The target was the MABP domain of chicken multivesicular body subunit 12A, a component of the ESCRT-I sorting complex. The nanobody's site on it consisted mostly of loops, with some strand surface and a short piece of helix.

Target sequence: AAPLSGVGWAAGPESAPAGWSVITISVEGSAANLGKGFGHKGGYLCVSTAAPGSAGPVVTDVQVLSDRNPQPAGYSRAPEFPEPRSGVSRKKRLYVRLQPRGAAETAVFDIKLSGKSRAVPQYMKIGEIGSFAIWCKKGA

Starting nanobody: QLQLVESGGGLVQAGGSLRLSCTASGSVYGMGWFRQGPGKEREFVAYIVVSEGGTYYADSVKGRFTISRDNAKNTLYLQMNSLKSEDTAVYYCAALANPYVPRFVWGKGTRVTVSS

Computed backbone of the complex, before any changes:
């Protein structure tokens, strides 16, 4: 399996760049628009996967933080498609760390969304945006 | 378009030292070194995060190589000490120029040959 090379926001399922996959449904099969909810702007999460054998950058971590938290060192805000757009969420931000494979002990291989009360086995919960919990699968 | 220019490669005896340099023509979010030995795939060597200076090394070079950066000169350095024959490779500078485009920009490489 190959790690992710990008995590971003798509305004709609058609808005992601070529080669990116939009996460359109949760693990329960619900439509996964993370902007759906009270007072929340958002859209769909989308991901790109590193080409097999590629020496390009990989996603080594993803964080969900309050807008009151400073941007963590070494992270970038998840890009928005189409660009440029102001802000992903008024209260929550998604940060992505891109590094060479091997720079960190682990990389992120998958992202899944669930309802807030549902666990996703073998994934680590990284936060909640709108009505969804966000889960990452990490590995070496 | 961001360009990377490496220098400092050469022939050195085992146990010796070399210092590699890489100058970037524009802004970068992170920079590092990869290498490709004969008949091998390109492999990670060292990386530095520009904004906070965090450094990362492959296990095979820890304690022998030091990555650093002169922010004013936009120049990345790799100090290579205690060189071994297995360090023989073409060394490539890599930079992450735009976090929205998750692709490294690569230099043309500088050759390091470690003789026994």
């Amino acid at each position: 399996a190959a790690p992710l090379s990008g995590v971003g926001w798509a305004a709609g399922p058609e808005s992601a760049p070529a080669g990116w996959s939009v996460i359109t449904i949760s693990v329960e099969g619900s439509a996964a628009n993370l902007g759906k909810g009270f007072g929340h702007k958002g859209g769909y999460l989308c991901v790109s996967t590193a080409a097999p054998g590629s020496a390009g950058p990989v996603v080594t971590d993803v964080q969900v933080l309050s807008d009151r938290n400073p941007q963590p060192a070494g992270y970038s805000r998840a890009p928005e498609f189409p660009e440029p757009r102001s802000g992903v969420s008024r209260k929550k931000r998604l940060y992505v760390r891109l590094q060479p494979r091997g720079a960190a002990e682990t990389a992120v291989f998958d992202i899944k969304l669930s309802g807030k009360s549902r666990a996703v086995p073998q994934y680590m919960k990284i936060g909640e945006i709108g009505s969804f919990a966000i889960w990452c699968k990490k590995g070496a | 378009q961001l360009q990377l220019v490496e220098s400092g490669g050469g022939l050195v005896q085992a146990g010796g030292s070399l210092r590699l340099s890489c100058t970037a023509s524009g802004s970068v979010y992170g920079m590092g070194w990869f290498r490709q030995g004969p008949g091998k795939e390109r492999e990670f060597v060292a990386y530095i995060v520009v904004s906070e200076g965090g450094t990362y090394y492959a296990d095979s070079v820890k304690g022998r190589f030091t990555i650093s950066r002169d922010n004013a000169k936009n120049t990345l350095y790799l100090q290579m000490n205690s060189l071994k024959s297995e360090d023989t490779a073409v060394y490539y500078c890599a930079a992450l120029a735009n976090p929205y485009v998750p692709r490294f920009v690569w230099g043309k490489g500088t050759r390091v040959t470690v003789s026994s």

All structures and rankings came from a structure prediction model, not from measurement. Numbering runs sequentially along each chain rather than following an antibody scheme.

The first design made the edits Gly54Thr and Arg103Glu in the starting nanobody. Gly54 had no stable partner, and Arg103 only grazed target Pro57. It ranked worse, leaving the start as the incumbent, the best design so far. Thr54 met target Gly74, but the binder shifted and gave up packing against target Ala103 and Leu98. The shift may have cost more than it gained, though neither edit could be singled out.

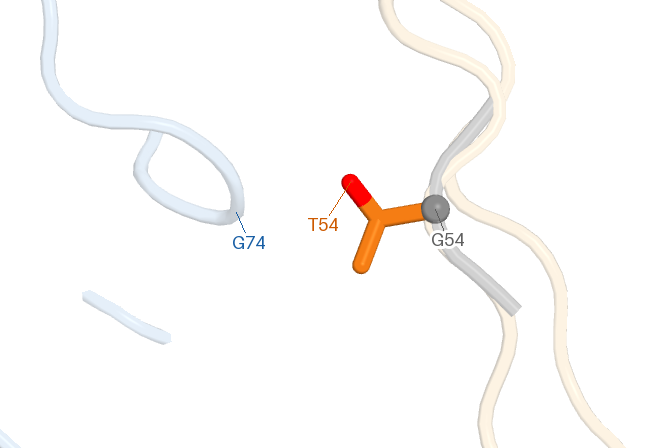
Gly54Thr near target Gly74, with the old binder laid onto the new pose, the old residue gray, the new orange and the target blue. Dashes in these pictures mark polar contacts in a single prediction; some don't hold up in repeat predictions, and the text doesn't count them.

Tyr56Leu, Pro102Ile and Phe104Trp came next. Tyr56 had hydrogen-bonded to target Gln99 and touched Ala103, Pro102 had rested on target Ser5, Trp20 and Leu98, and Phe104 had covered target Ala55, Gly56, Pro57 and Pro100. This design ranked far worse, and the model could not place it reliably. The missing hydroxyl, the loss of proline's rigidity or the larger ring could each have been responsible.

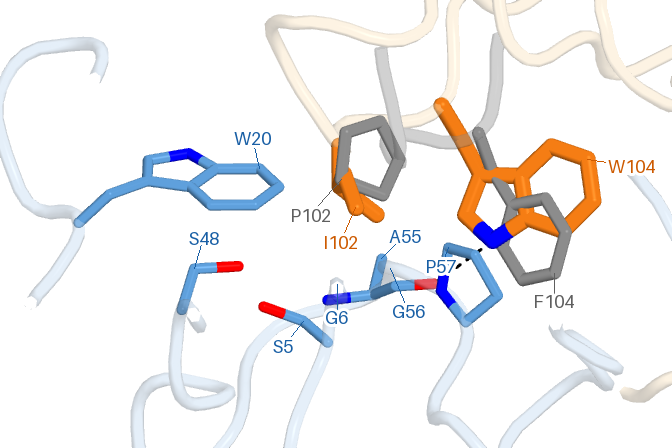
Phe104Trp and Pro102Ile, with target Ser5, Trp20 and Ala55 to Pro57.

Another design combined Tyr29Phe, Glu52Arg and Gly54Ser. Tyr29 had brushed target Ser76, Glu52 had lain against target Ala73, and Gly54 had been free. The ranking hardly moved, so the incumbent stayed. Phe29 packed against target Gly74 and Ser76, while Arg52 kept the contact with Ala73 and Ser54 just reached it. The tolerated charge reversal suggested that position 52 was contributing little through charge in this pose.

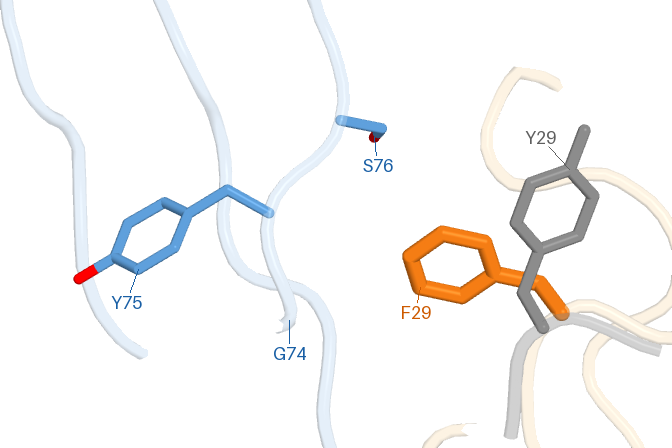
Tyr29Phe beside target Gly74, Tyr75 and Ser76.

Val50Ile and Tyr100Arg altered a valine with no lasting target contact and a tyrosine that leaned on target Pro79. The pair ranked better and became the incumbent. Arg100 formed a salt bridge with target Glu83, hydrogen-bonded to the backbone of Glu80 and lay against Phe81. A long, positive side chain plausibly suited this acidic loop. Ile50 stayed off the target, although an indirect effect could not be excluded.

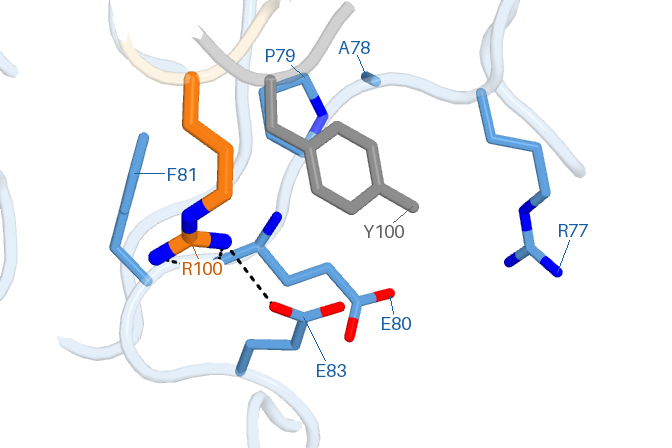
Tyr100Arg against target Pro79, Glu80, Phe81 and Glu83.

On that background came Tyr56His, Leu96Trp and Phe104Gln. Tyr56 had been touching target Gln99, Leu96 target Pro57, and Phe104 its patch around target Pro57 and Pro100. The result ranked far worse and was dropped. There was no dependable pose to inspect, but putting a polar amide and a bulky indole against a small hydrophobic patch could well have spoiled the fit.

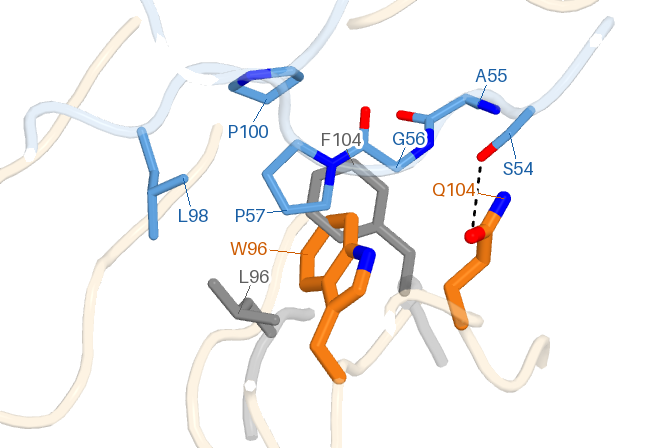
Phe104Gln and Leu96Trp near target Ala55, Pro57, Leu98 and Pro100.

The next design carried Gly54Thr, Pro99Leu and the reversal Arg100Tyr. Gly54 still lacked a partner, Pro99 sat on target Leu98, and Arg100 held target Glu80, Phe81 and Glu83. It ranked better, and all three edits were carried forward. Leu99 packed against target Pro79. Tyr100 lost the salt bridge but spread over target Pro79, Phe81 and Glu83, and its backbone hydrogen-bonded to Trp20. Binder Tyr56 also regained its bond to target Gln99. Since Thr54 made no steady contact, broader packing by positions 99 and 100 seemed the likeliest explanation.

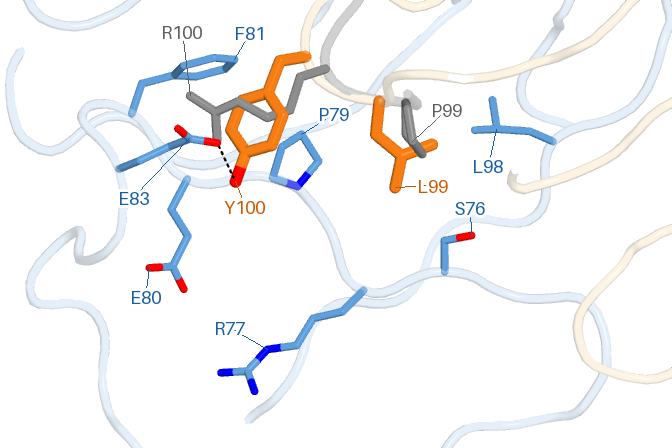
Arg100Tyr and Pro99Leu with target Pro79, Phe81, Glu83 and Leu98.

Val49Ile, Glu52Asp and Arg103Glu followed. Val49 had skimmed target Gly74, Glu52 had touched target Ala73 and bonded to the Gly74 backbone, and Arg103 had been at the edge of target Pro57. This design ranked level with the incumbent and was not kept. Ile49 settled onto target Gly74, Asp52 made a salt bridge with target Arg97, and binder Ser51 and Tyr56 gained hydrogen bonds. The contacts did not explain why these additions brought no advantage.

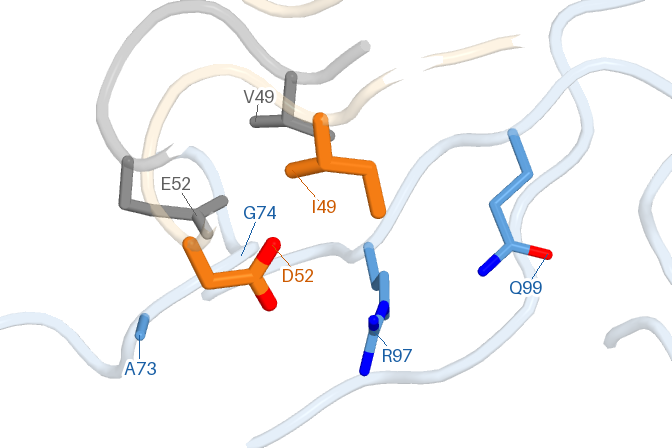
Glu52Asp and Val49Ile facing target Ala73, Gly74, Arg97 and Gln99.

In Gly30Tyr, Tyr100Arg and Val101Asp, only the tyrosine had been engaged, with target Trp20, Pro79, Phe81 and Glu83. The ranking was essentially unchanged, as was the incumbent. Tyr30 bonded to target Ser76 and touched Leu98, and Arg100 recovered the salt bridge to target Glu83. However, binder Tyr56 lost its bond to target Gln99 and its contact with Ala103, so gains and losses may have cancelled.

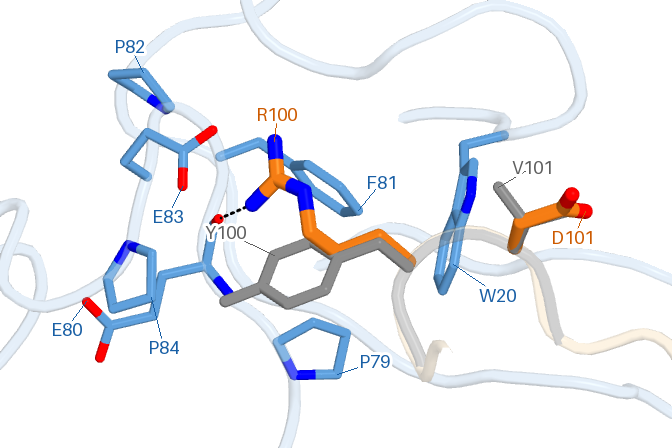
Tyr100Arg and Val101Asp near target Trp20 and the loop from Pro79 to Pro84.

Val49Ile and Glu52Asp were then tried as a pair, again replacing residues beside target Ala73 and Gly74. They ranked about the same as the incumbent, which remained. This time Asp52 simply reproduced the glutamate's contacts, and Ile49 came only lightly against target Gly74 and Leu98. Apparently either length of acid could serve at position 52.

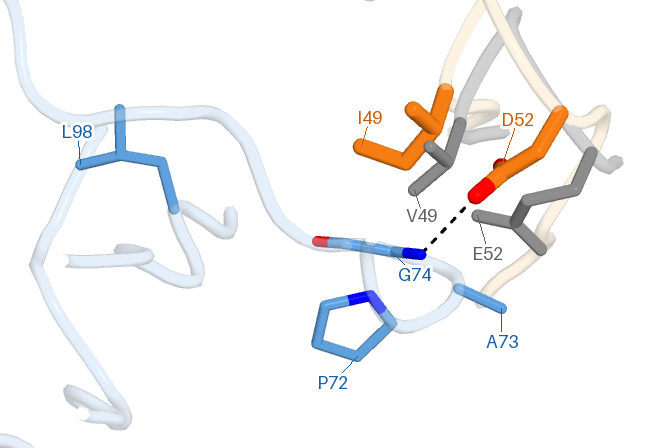
Glu52Asp and Val49Ile with target Ala73, Gly74 and Leu98.

A further design joined Tyr29Ile, Val49Ile and Ile50Val. Tyr29 and Val49 had made glancing contacts with target Ser76 and Gly74, respectively, and Ile50 none that persisted. It ranked slightly worse and was set aside. Ile29 packed against target Gly74 and Ser76, while Ile49 remained loosely engaged. Binder Glu52 traded its earlier contacts for a salt bridge with target Arg97, and binder Tyr56 lost its bond to target Gln99. No single change clearly accounted for the small decline.

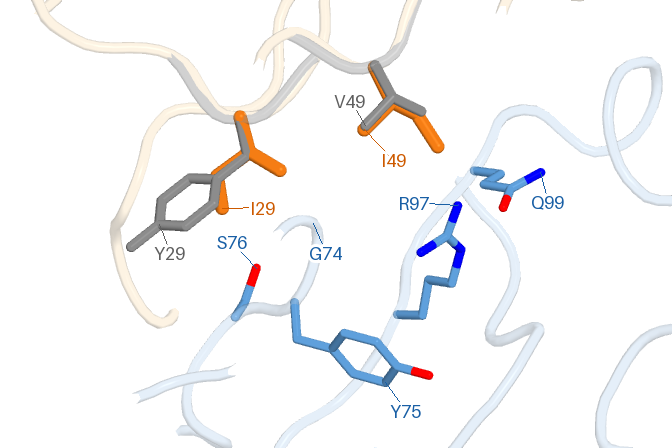
Tyr29Ile and Val49Ile near target Gly74, Ser76 and Arg97, with the old binder laid onto the new pose.

Val49Ile and Ile50Val were also combined with Arg103Glu. The old residues had offered only light touches, Val49 on target Gly74 and Arg103 on target Pro57. Ranking slightly better, this design took over as the incumbent. Ile49 packed against target Gly74 and Arg97, whereas Val50 and Glu103 added nothing directly. The unedited binder Tyr29 now hydrogen-bonded to the target backbone at Gly74 and Leu98. An isoleucine side chain cannot do that, which might explain the contrast with the previous design, but the two also differed at position 103.

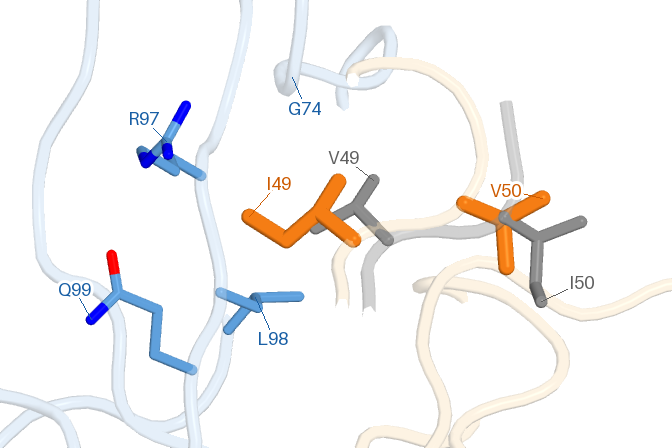
Val49Ile and Ile50Val beside target Gly74 and Arg97 to Gln99.

Tyr29Lys and Glu52Gln then replaced that tyrosine and a glutamate that touched target Ala73 and Gly74 and paired with Arg97. The design ranked worse and was not retained. Lys29 found no stable partner, Gln52 bonded to the target Gly74 backbone but had no salt bridge, and binder Ile49 lost its packing. Removing the ring and the negative charge together probably loosened this side of the interface.

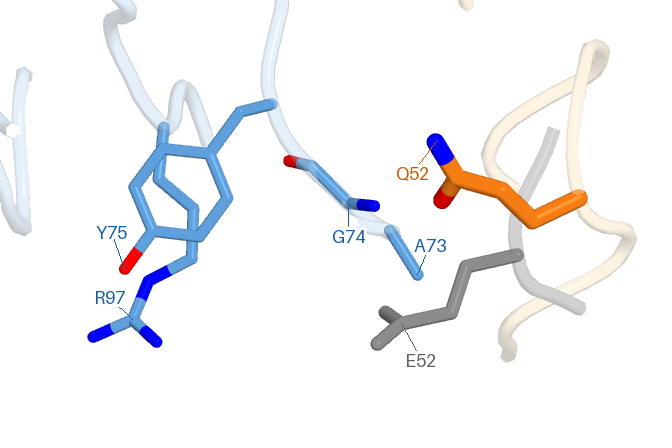
Glu52Gln with target Ala73, Gly74, Tyr75 and Arg97.

Glu52Gln was next paired with Phe104His, changing the partner of target Arg97 and the ring over target Gly56, Pro57 and Pro100. This ranked far worse than the incumbent. His104 bonded to the target Ala55 backbone but no longer reached Pro100, Gln52 touched only target Gly74, and binder Tyr29 lost its bonds to the target backbone. The more polar ring was the stronger suspect, since every design replacing Phe104 had fallen sharply, though none changed it alone.

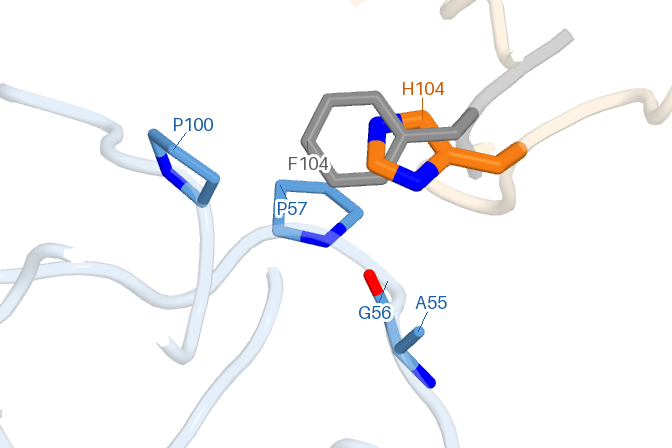
Phe104His against target Ala55, Gly56, Pro57 and Pro100.

Ser51Asn, Leu99Gln and Tyr100Met were made together. Ser51 had grazed target Gly74, Leu99 had nestled among target Ser76, Pro79, Val96 and Leu98, and Tyr100 had lain along the target loop from Pro79 to Glu83. There was no appreciable change in rank, and the incumbent held. Binder Gln99 moved to target Arg77, and Met100 kept only faint contacts. Compensation may have come from Asn51 bonding to the target Gly74 backbone and from binder Val101 packing against target Phe81.

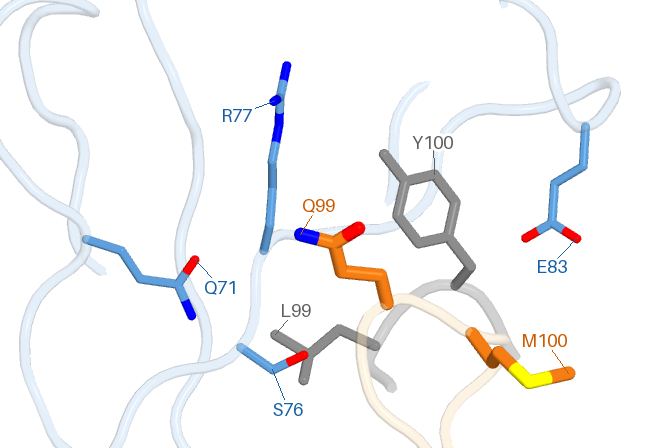
Leu99Gln and Tyr100Met near target Ser76, Arg77 and Glu83, with the old binder laid onto the new pose.

The best design overall was therefore the one produced by Val49Ile, Ile50Val and Arg103Glu. With positions 50 and 100 having reverted, its net edits from the start were Val49Ile, Gly54Thr, Pro99Leu and Arg103Glu. It ranked far better than the start, and its interface was predicted with confidence.

Final nanobody: QLQLVESGGGLVQAGGSLRLSCTASGSVYGMGWFRQGPGKEREFVAYIIVSEGTTYYADSVKGRFTISRDNAKNTLYLQMNSLKSEDTAVYYCAALANLYVPEFVWGKGTRVTVSS

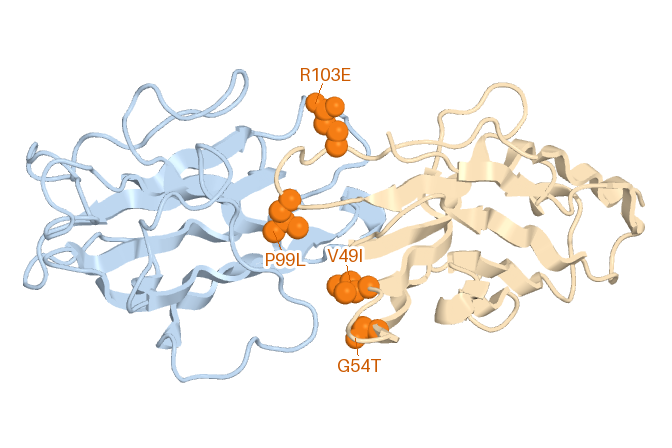
The whole final complex, with the target pale blue, the binder pale orange and side chains that differ from the start as orange spheres.

The predictions favored a binder that covered the target's Ala55 to Pro57 loop and Leu98 to Ala103 stretch with hydrophobic and aromatic side chains. Binder Phe34, Phe44, Tyr47, Tyr56, Leu96, Phe104 and Trp106 supplied these, with Pro102 against target Trp20. Around target Gly74 and Arg97, the preferred combination was a hydrogen-bonding tyrosine at binder position 29, isoleucine at 49 and an acid at 52. Along the target's Pro79 loop, the best design used leucine at 99 and tyrosine at 100, although other side chains were tolerated in combination. The predictions argued against pairing lysine at 29 with a neutral residue at 52 and, most strongly, against replacing Phe104 with a bulkier or more polar residue alongside other interface edits.